# Antibody mutations against a HigB family toxin

The target was a type II toxin-antitoxin system HigB family toxin from Duganella, possibly a single domain of it.

Target sequence: MRLVSLKVLKDFCSRRPDASGSVRQWAQRIDSITPGNFSELRSFFGSVDHISPFTVFNLGGNKFRLIATVHYASGAVFIRWMLTHAEYDKWTRRYLQGKIKK

Starting Fv, with heavy (HC) and light (LC) chains each numbered sequentially: VH: EVQLVQSGAEVKKPGASVKVSCKASGYTFTSSLMYWVRQAPGQGLEWIGEIYAVLGLDNFNEKFKSRATLTVDTSTSTAYLELSSLRSEDTAVYYCARKGANGYWGQGTLVTVSS VL: DIQMTQSPSSLSASVGDRVTITCKASQNVLRFLAWFQQKPGKAPKGLIYSASYLASGVPSRFSGSGSGTDFTLTISSLQPEDFATYYCQQNYNDHITFGQGTKVEIK

All structures and binding outcomes here were computed predictions, not measurements.

## Round 1

LC Tyr53→Arg with LC Asp94→Arg came out behind the starting design in the prediction. Tyr53 had rested on target Thr34 and hydrogen-bonded to Glu40, while Asp94 had formed a salt bridge with target Arg24. The variant could not be placed reliably, but turning that bridge into a meeting of positive charges was a plausible cause.

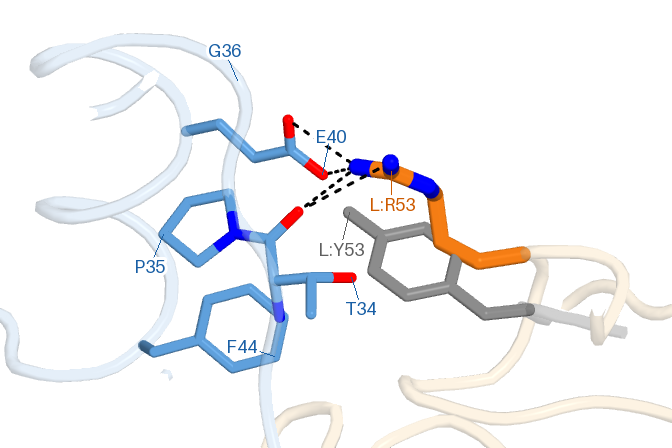
LC Tyr53→Arg near target Thr34 and Glu40, with the old side chain gray, the new one orange and target residues blue. Here and below, any dashes link polar atoms that lie close in one sampled model; some don't hold up in repeat predictions, and the text doesn't count them.

## Round 2

HC Gly100→Val plus LC Phe32→Gly was predicted to bind far worse. Phe32 had lain against target Arg29 and Phe44, and Gly100 had grazed target Asp31 and Ser32. No dependable complex emerged. Removing the ring probably left a gap, and valine may have crowded its spot.

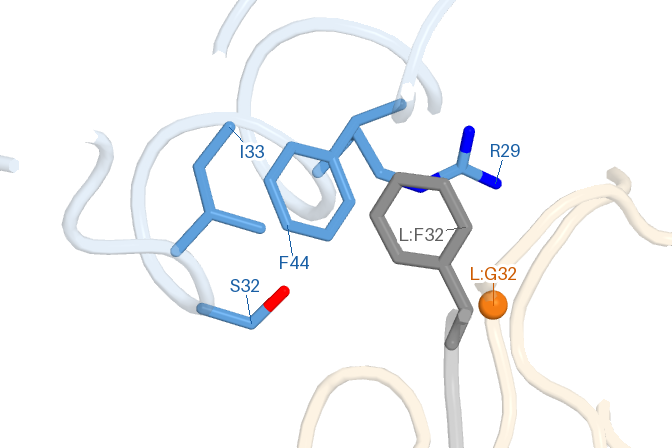
LC Phe32→Gly beside target Arg29 and Phe44.

## Round 3

With HC Tyr52→Phe and HC Leu55→Tyr, the modelled interaction got much weaker. Tyr52 had contacted target Leu6 and Ala27, and Leu55 had nestled against target Leu6, Leu9 and Lys10. The binding geometry became uncertain, so the lost hydroxyl and the added bulk both remained suspects.

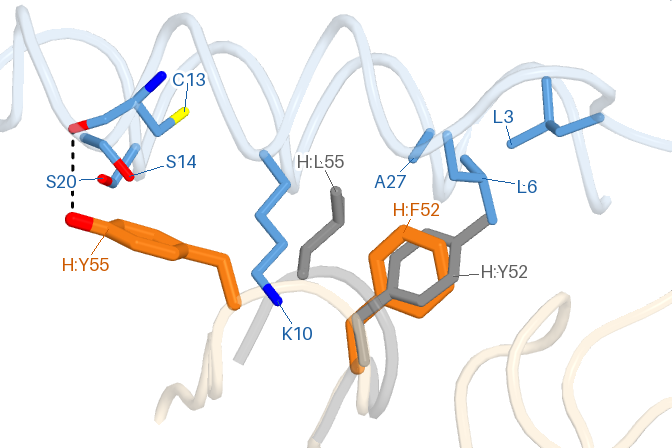
HC Tyr52→Phe and Leu55→Tyr near target Leu6, Lys10 and Ala27.

## Round 4

HC Asp58→Val and LC Tyr53→Lys left predicted binding essentially unchanged, and neither was kept. Position 58 only brushed target Arg24 either way. Lys53 exchanged tyrosine's contacts for a salt bridge with target Glu40 and a hydrogen bond to the Thr34 backbone, a sensible charge match that brought no net gain in this pair.

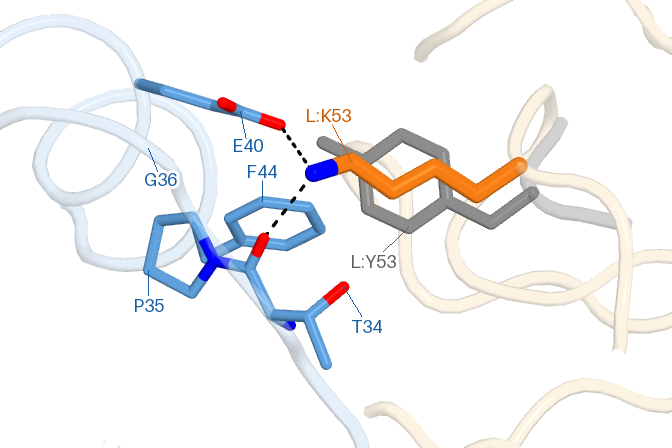
LC Tyr53→Lys near target Thr34 and Glu40.

## Round 5

Predicted binding was reduced by HC Leu55→Phe with HC Leu57→Val. Leu55 had covered the target's Leu6 patch, and Leu57 had leaned on target Ser20 and Arg24. The new arrangement was unresolved, but a rigid ring and a shorter side chain may have fitted these helical surfaces less well.

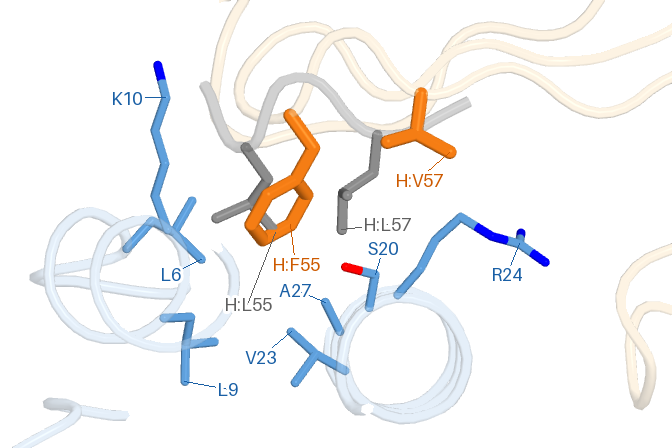
HC Leu55→Phe and Leu57→Val near target Leu6, Leu9, Ser20 and Arg24.

## Round 6

HC Tyr52→Glu and HC Leu57→Glu together were expected to hurt badly. Despite the positive target Arg24 nearby, the acidic pair yielded no trustworthy placement. Charges probably substituted poorly for the nonpolar contact these positions had made around target Leu6, Ala27 and the stem of Arg24.

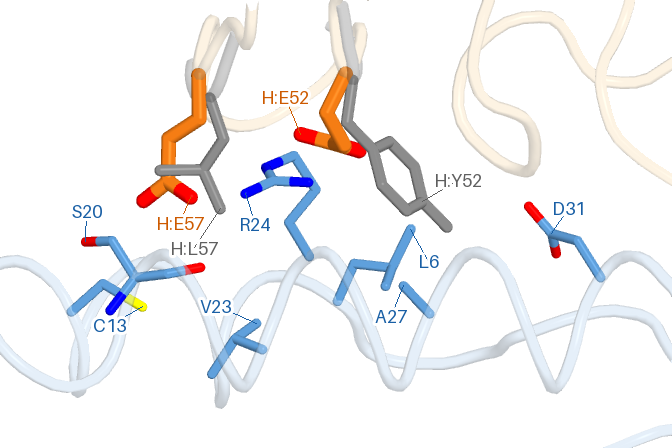
HC Tyr52→Glu and Leu57→Glu, laid onto the earlier design's pose, near target Leu6, Arg24 and Ala27.

## Round 7

HC Leu33→Tyr with HC Leu55→Lys came out level in the prediction and was not adopted. Leu33 had reached only target Gln28, whereas tyrosine also covered Ala27 and Asp31. Lys55, however, found no lasting partner, and the salt bridge from HC Glu50 to target Arg24 disappeared, as did HC Val54's contact with target Leu6. Gains and losses may have cancelled.

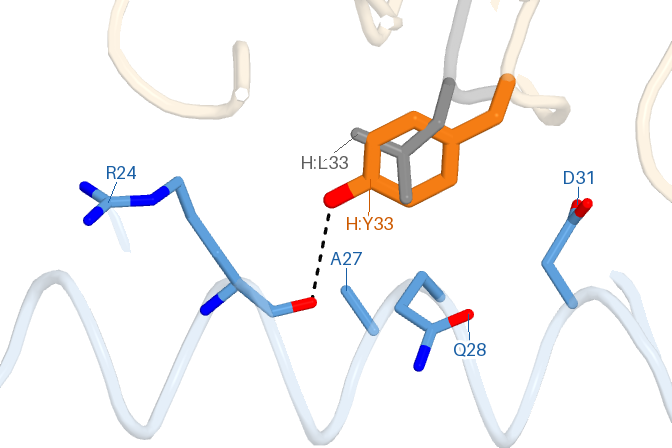
HC Leu33→Tyr beside target Ala27, Gln28 and Asp31.

## Round 8

After LC Leu30→Asn and LC Arg31→Gly, the modelled interaction was about as strong as before, so the starting design stayed the current lead. Position 30 remained peripheral. Gly31 gave up arginine's hydrogen bond to target Ser43 and most of its contact with Phe44, while LC Asp94 gained a hydrogen bond to target Gln25. Arg31 appeared dispensable.

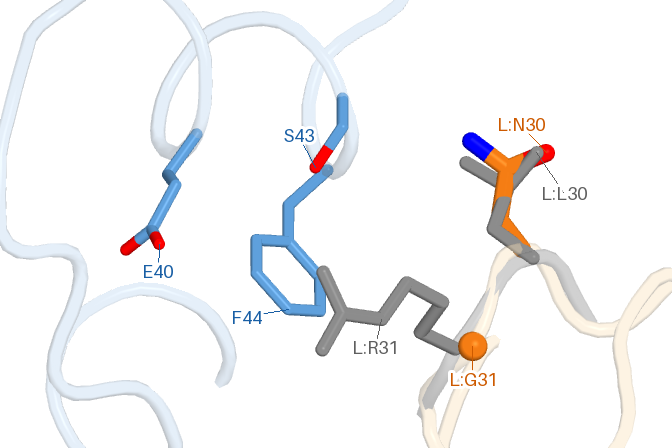
LC Leu30→Asn and Arg31→Gly near target Ser43 and Phe44.

## Round 9

LC Leu30→Arg plus LC Asn93→Thr was predicted to bind better and became the current lead. Arg30 skimmed target Ser43, Phe44 and Gly46, where leucine had skimmed only Phe44. Thr93 preserved the backbone hydrogen bond to target Gln28. Such small differences did not explain the gain.

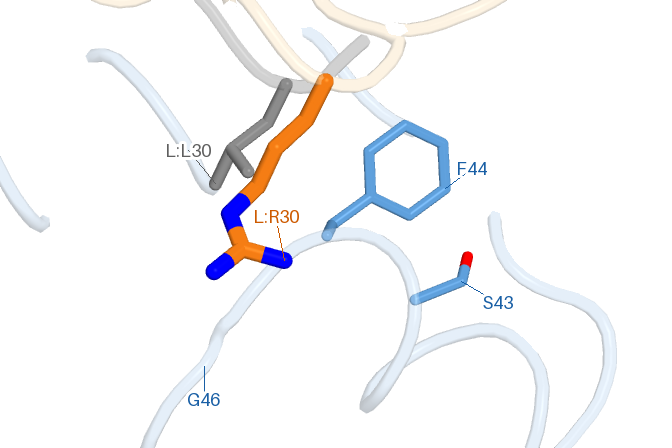
LC Leu30→Arg near target Ser43, Phe44 and Gly46.

## Round 10

LC Arg30→Tyr with LC Ser50→Phe fell far behind the current lead in the prediction. Ser50 had sat against target Phe44, with Arg30 loosely nearby. No convincing complex was obtained. A ring in the little serine's place may have clashed, though Tyr30 could also have contributed.

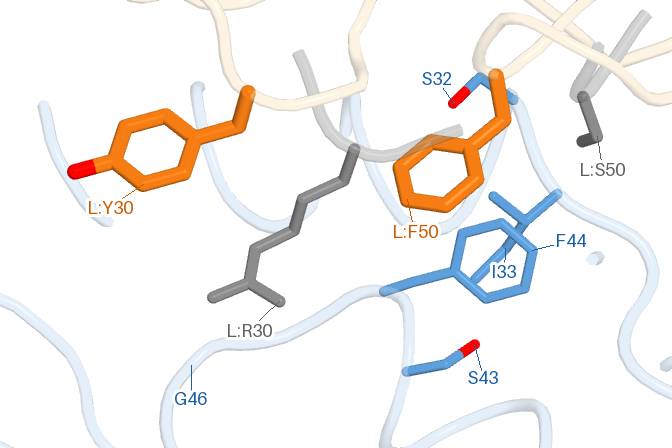
LC Arg30→Tyr and Ser50→Phe around target Ser43 and Phe44.

## Round 11

For LC Arg31→Phe and LC Tyr92→Phe, predicted binding was sharply reduced. Arg31 had engaged target Ser43 and Phe44, and Tyr92 had lain along target Arg29, hydrogen-bonding through its backbone. The variant's position was uncertain. Since glycine had been tolerated at 31, an awkward ring or the missing Tyr92 hydroxyl seemed likelier causes than losing arginine.

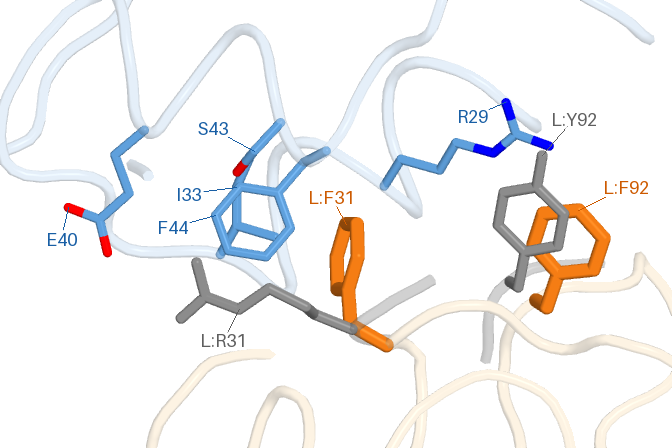
LC Arg31→Phe and Tyr92→Phe near target Arg29, Ser43 and Phe44.

## Round 12

HC Leu33→Phe with LC Arg31→Leu made the modelled interaction much stronger, and both were carried forward. Phe33 spread along the target helix over Arg24, Ala27, Gln28 and Asp31, much as tyrosine had. Leu31 traded a hydrogen bond for nonpolar contact with target Ser43 and Phe44. LC Asn91 gained hydrogen bonding to target Gln28 as LC Thr93 lost it. Better surface coverage plausibly helped, but neither mutation was tested alone.

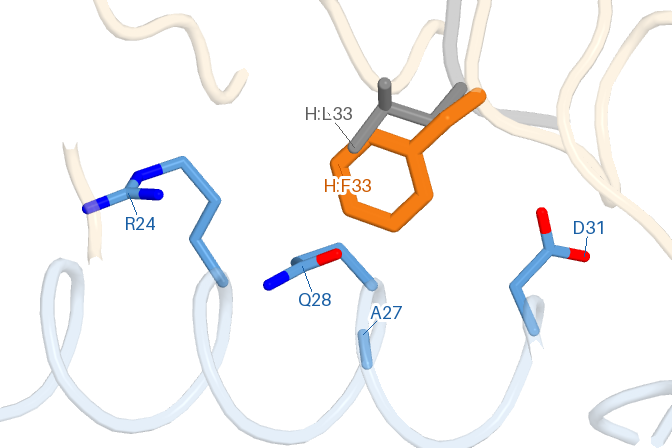
HC Leu33→Phe against target Arg24, Ala27, Gln28 and Asp31.

## Round 13

Predicted binding was improved by HC Asn59→Gly and LC Tyr53→Lys, giving a new current lead. Lys53 replaced a hydrogen bond to target Glu40 with a salt bridge and bonded to Thr34's backbone and side chain. Gly59 largely let go of target Arg24, while HC Leu57 gained contact with target Val23. Lys53 had been part of a neutral pair in round 4, so its partner mutation or the newer background may have mattered.

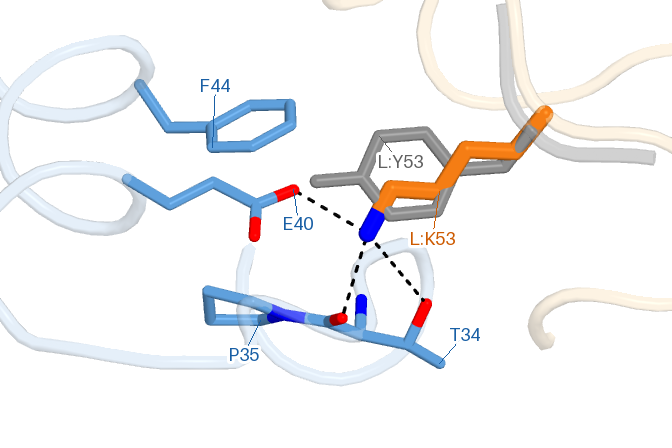
LC Tyr53→Lys beside target Thr34 and Glu40.

## Round 14

HC Ala101→Pro with LC Ile96→Ser was predicted to bind about equally well and was set aside. Proline settled more firmly on target Thr34, while serine lost isoleucine's faint contact with target Gln28. New HC hydrogen bonds to target Asp31 and Gln28 were perhaps offset by those LC Asn91 lost to target Gln28 and Ser32.

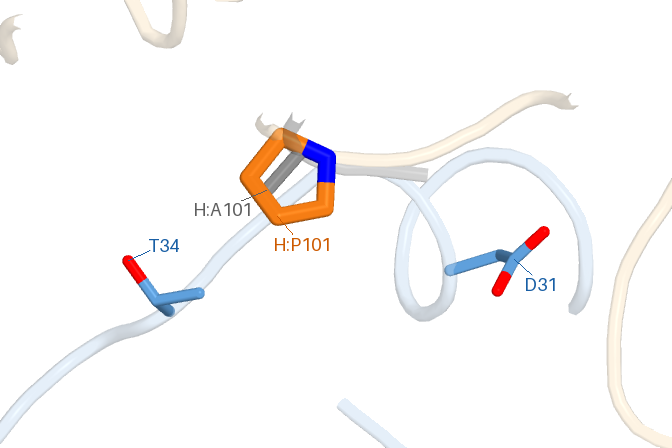
HC Ala101→Pro near target Asp31 and Thr34.

## Round 15

LC Leu31→Val and LC Lys53→His came out well behind in the prediction. No reliable placement was available to separate their effects. Valine may have fallen short of target Ser43 and Phe44, and the shorter, mostly neutral histidine was unlikely to reproduce lysine's salt bridge with target Glu40.

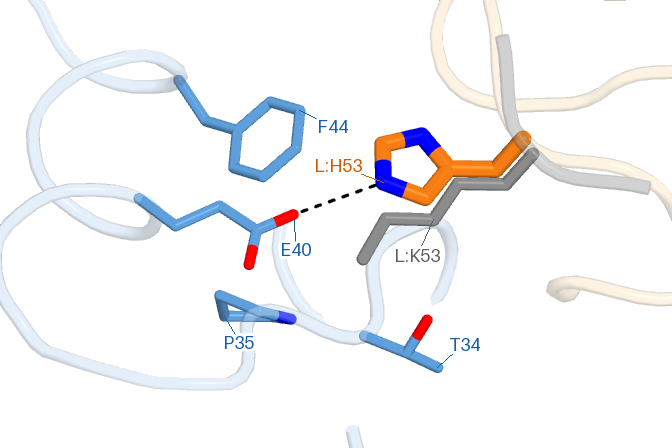
LC Lys53→His near target Thr34 and Glu40.

## Round 16

HC Ser31→Asn plus LC Phe32→Trp was expected to hurt. Asn31 hydrogen-bonded to the backbone of target Leu3, where serine had lacked a steady partner. Trp32 retained contact with target Arg29, Ile33 and Phe44, reached Phe45 and bonded to the Phe44 backbone. These added contacts did not account for the loss.

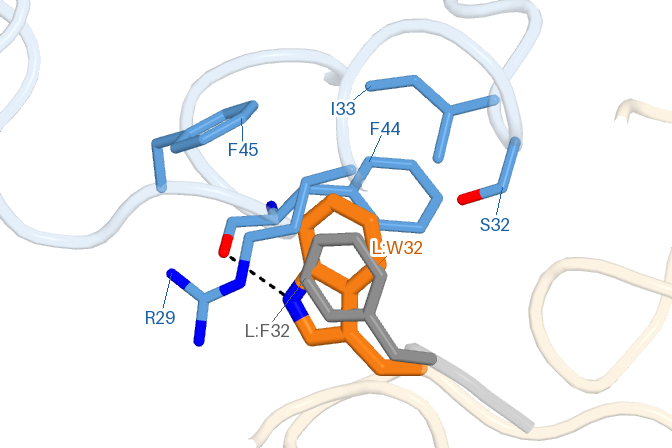
LC Phe32→Trp among target Arg29, Ile33, Phe44 and Phe45.

## Round 17

With LC Arg30→Ser and LC Lys53→Pro, the design was predicted to bind far worse. Ser30 swapped contact with target Phe44 for a hydrogen bond to the Ser43 backbone. Pro53 lost every lasting interaction with target Thr34 and Glu40, probably the greater cost. New hydrogen bonds elsewhere, to target Gln28 and Ser32, did not compensate.

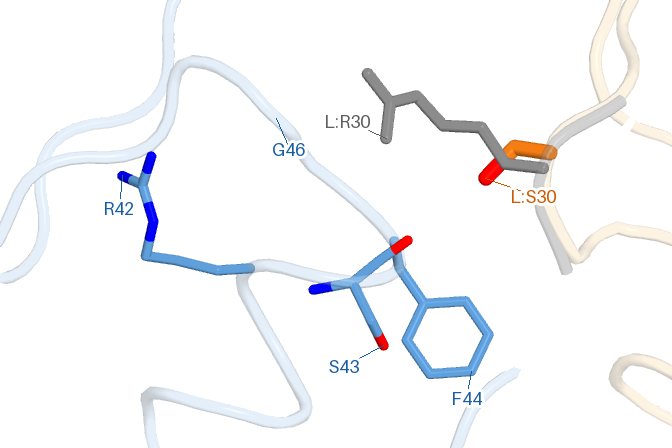
LC Arg30→Ser near target Ser43 and Phe44.

## What the target wants from a binder

The best design came from round 13 and was predicted to bind far better than the start, with a confidently modelled interface. It carried HC Leu33→Phe and Asn59→Gly, plus LC Leu30→Arg, Arg31→Leu, Tyr53→Lys and Asn93→Thr.

Final sequence: VH: EVQLVQSGAEVKKPGASVKVSCKASGYTFTSSFMYWVRQAPGQGLEWIGEIYAVLGLDGFNEKFKSRATLTVDTSTSTAYLELSSLRSEDTAVYYCARKGANGYWGQGTLVTVSS VL: DIQMTQSPSSLSASVGDRVTITCKASQNVRLFLAWFQQKPGKAPKGLIYSASKLASGVPSRFSGSGSGTDFTLTISSLQPEDFATYYCQQNYTDHITFGQGTKVEIK

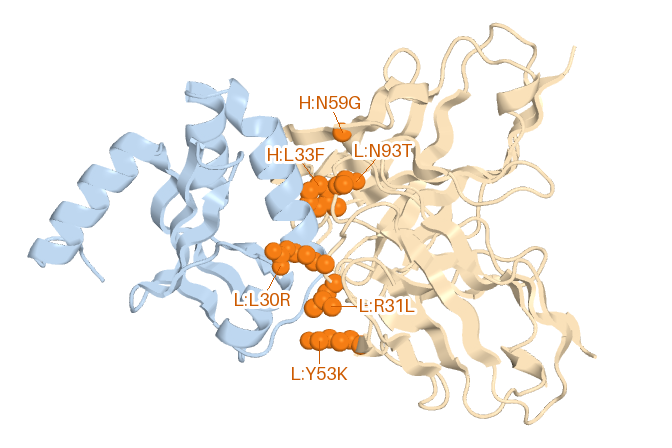
The final complex, with the target pale blue, the binder pale orange and the changed side chains as orange spheres.

Since mutations always came in pairs, individual preferences remained inferences. Along the target helix from Arg24 to Asp31, the predictions favored an aromatic ring at HC 33, acidic HC Glu50 and LC Asp94 facing Arg24, polar LC Asn91 at Gln28, and LC Tyr92 against Arg29. Around target Leu6, Leu9 and Val23, they favored retaining the largely nonpolar HC Tyr52, Val54, Leu55 and Leu57.

Target Phe44 was best served by LC Arg30, Leu31 and Phe32 with a small Ser50, and target Thr34 and Glu40 by LC Tyr49 and a long, positive Lys53.

The predictions argued against pairs that put a positive charge at LC 94, acids at HC 52 and 57, rings at HC 55, LC 31 or LC 50, glycine or tryptophan at LC 32, or histidine or proline at LC 53. Extra contacts alone did not guarantee better predicted binding.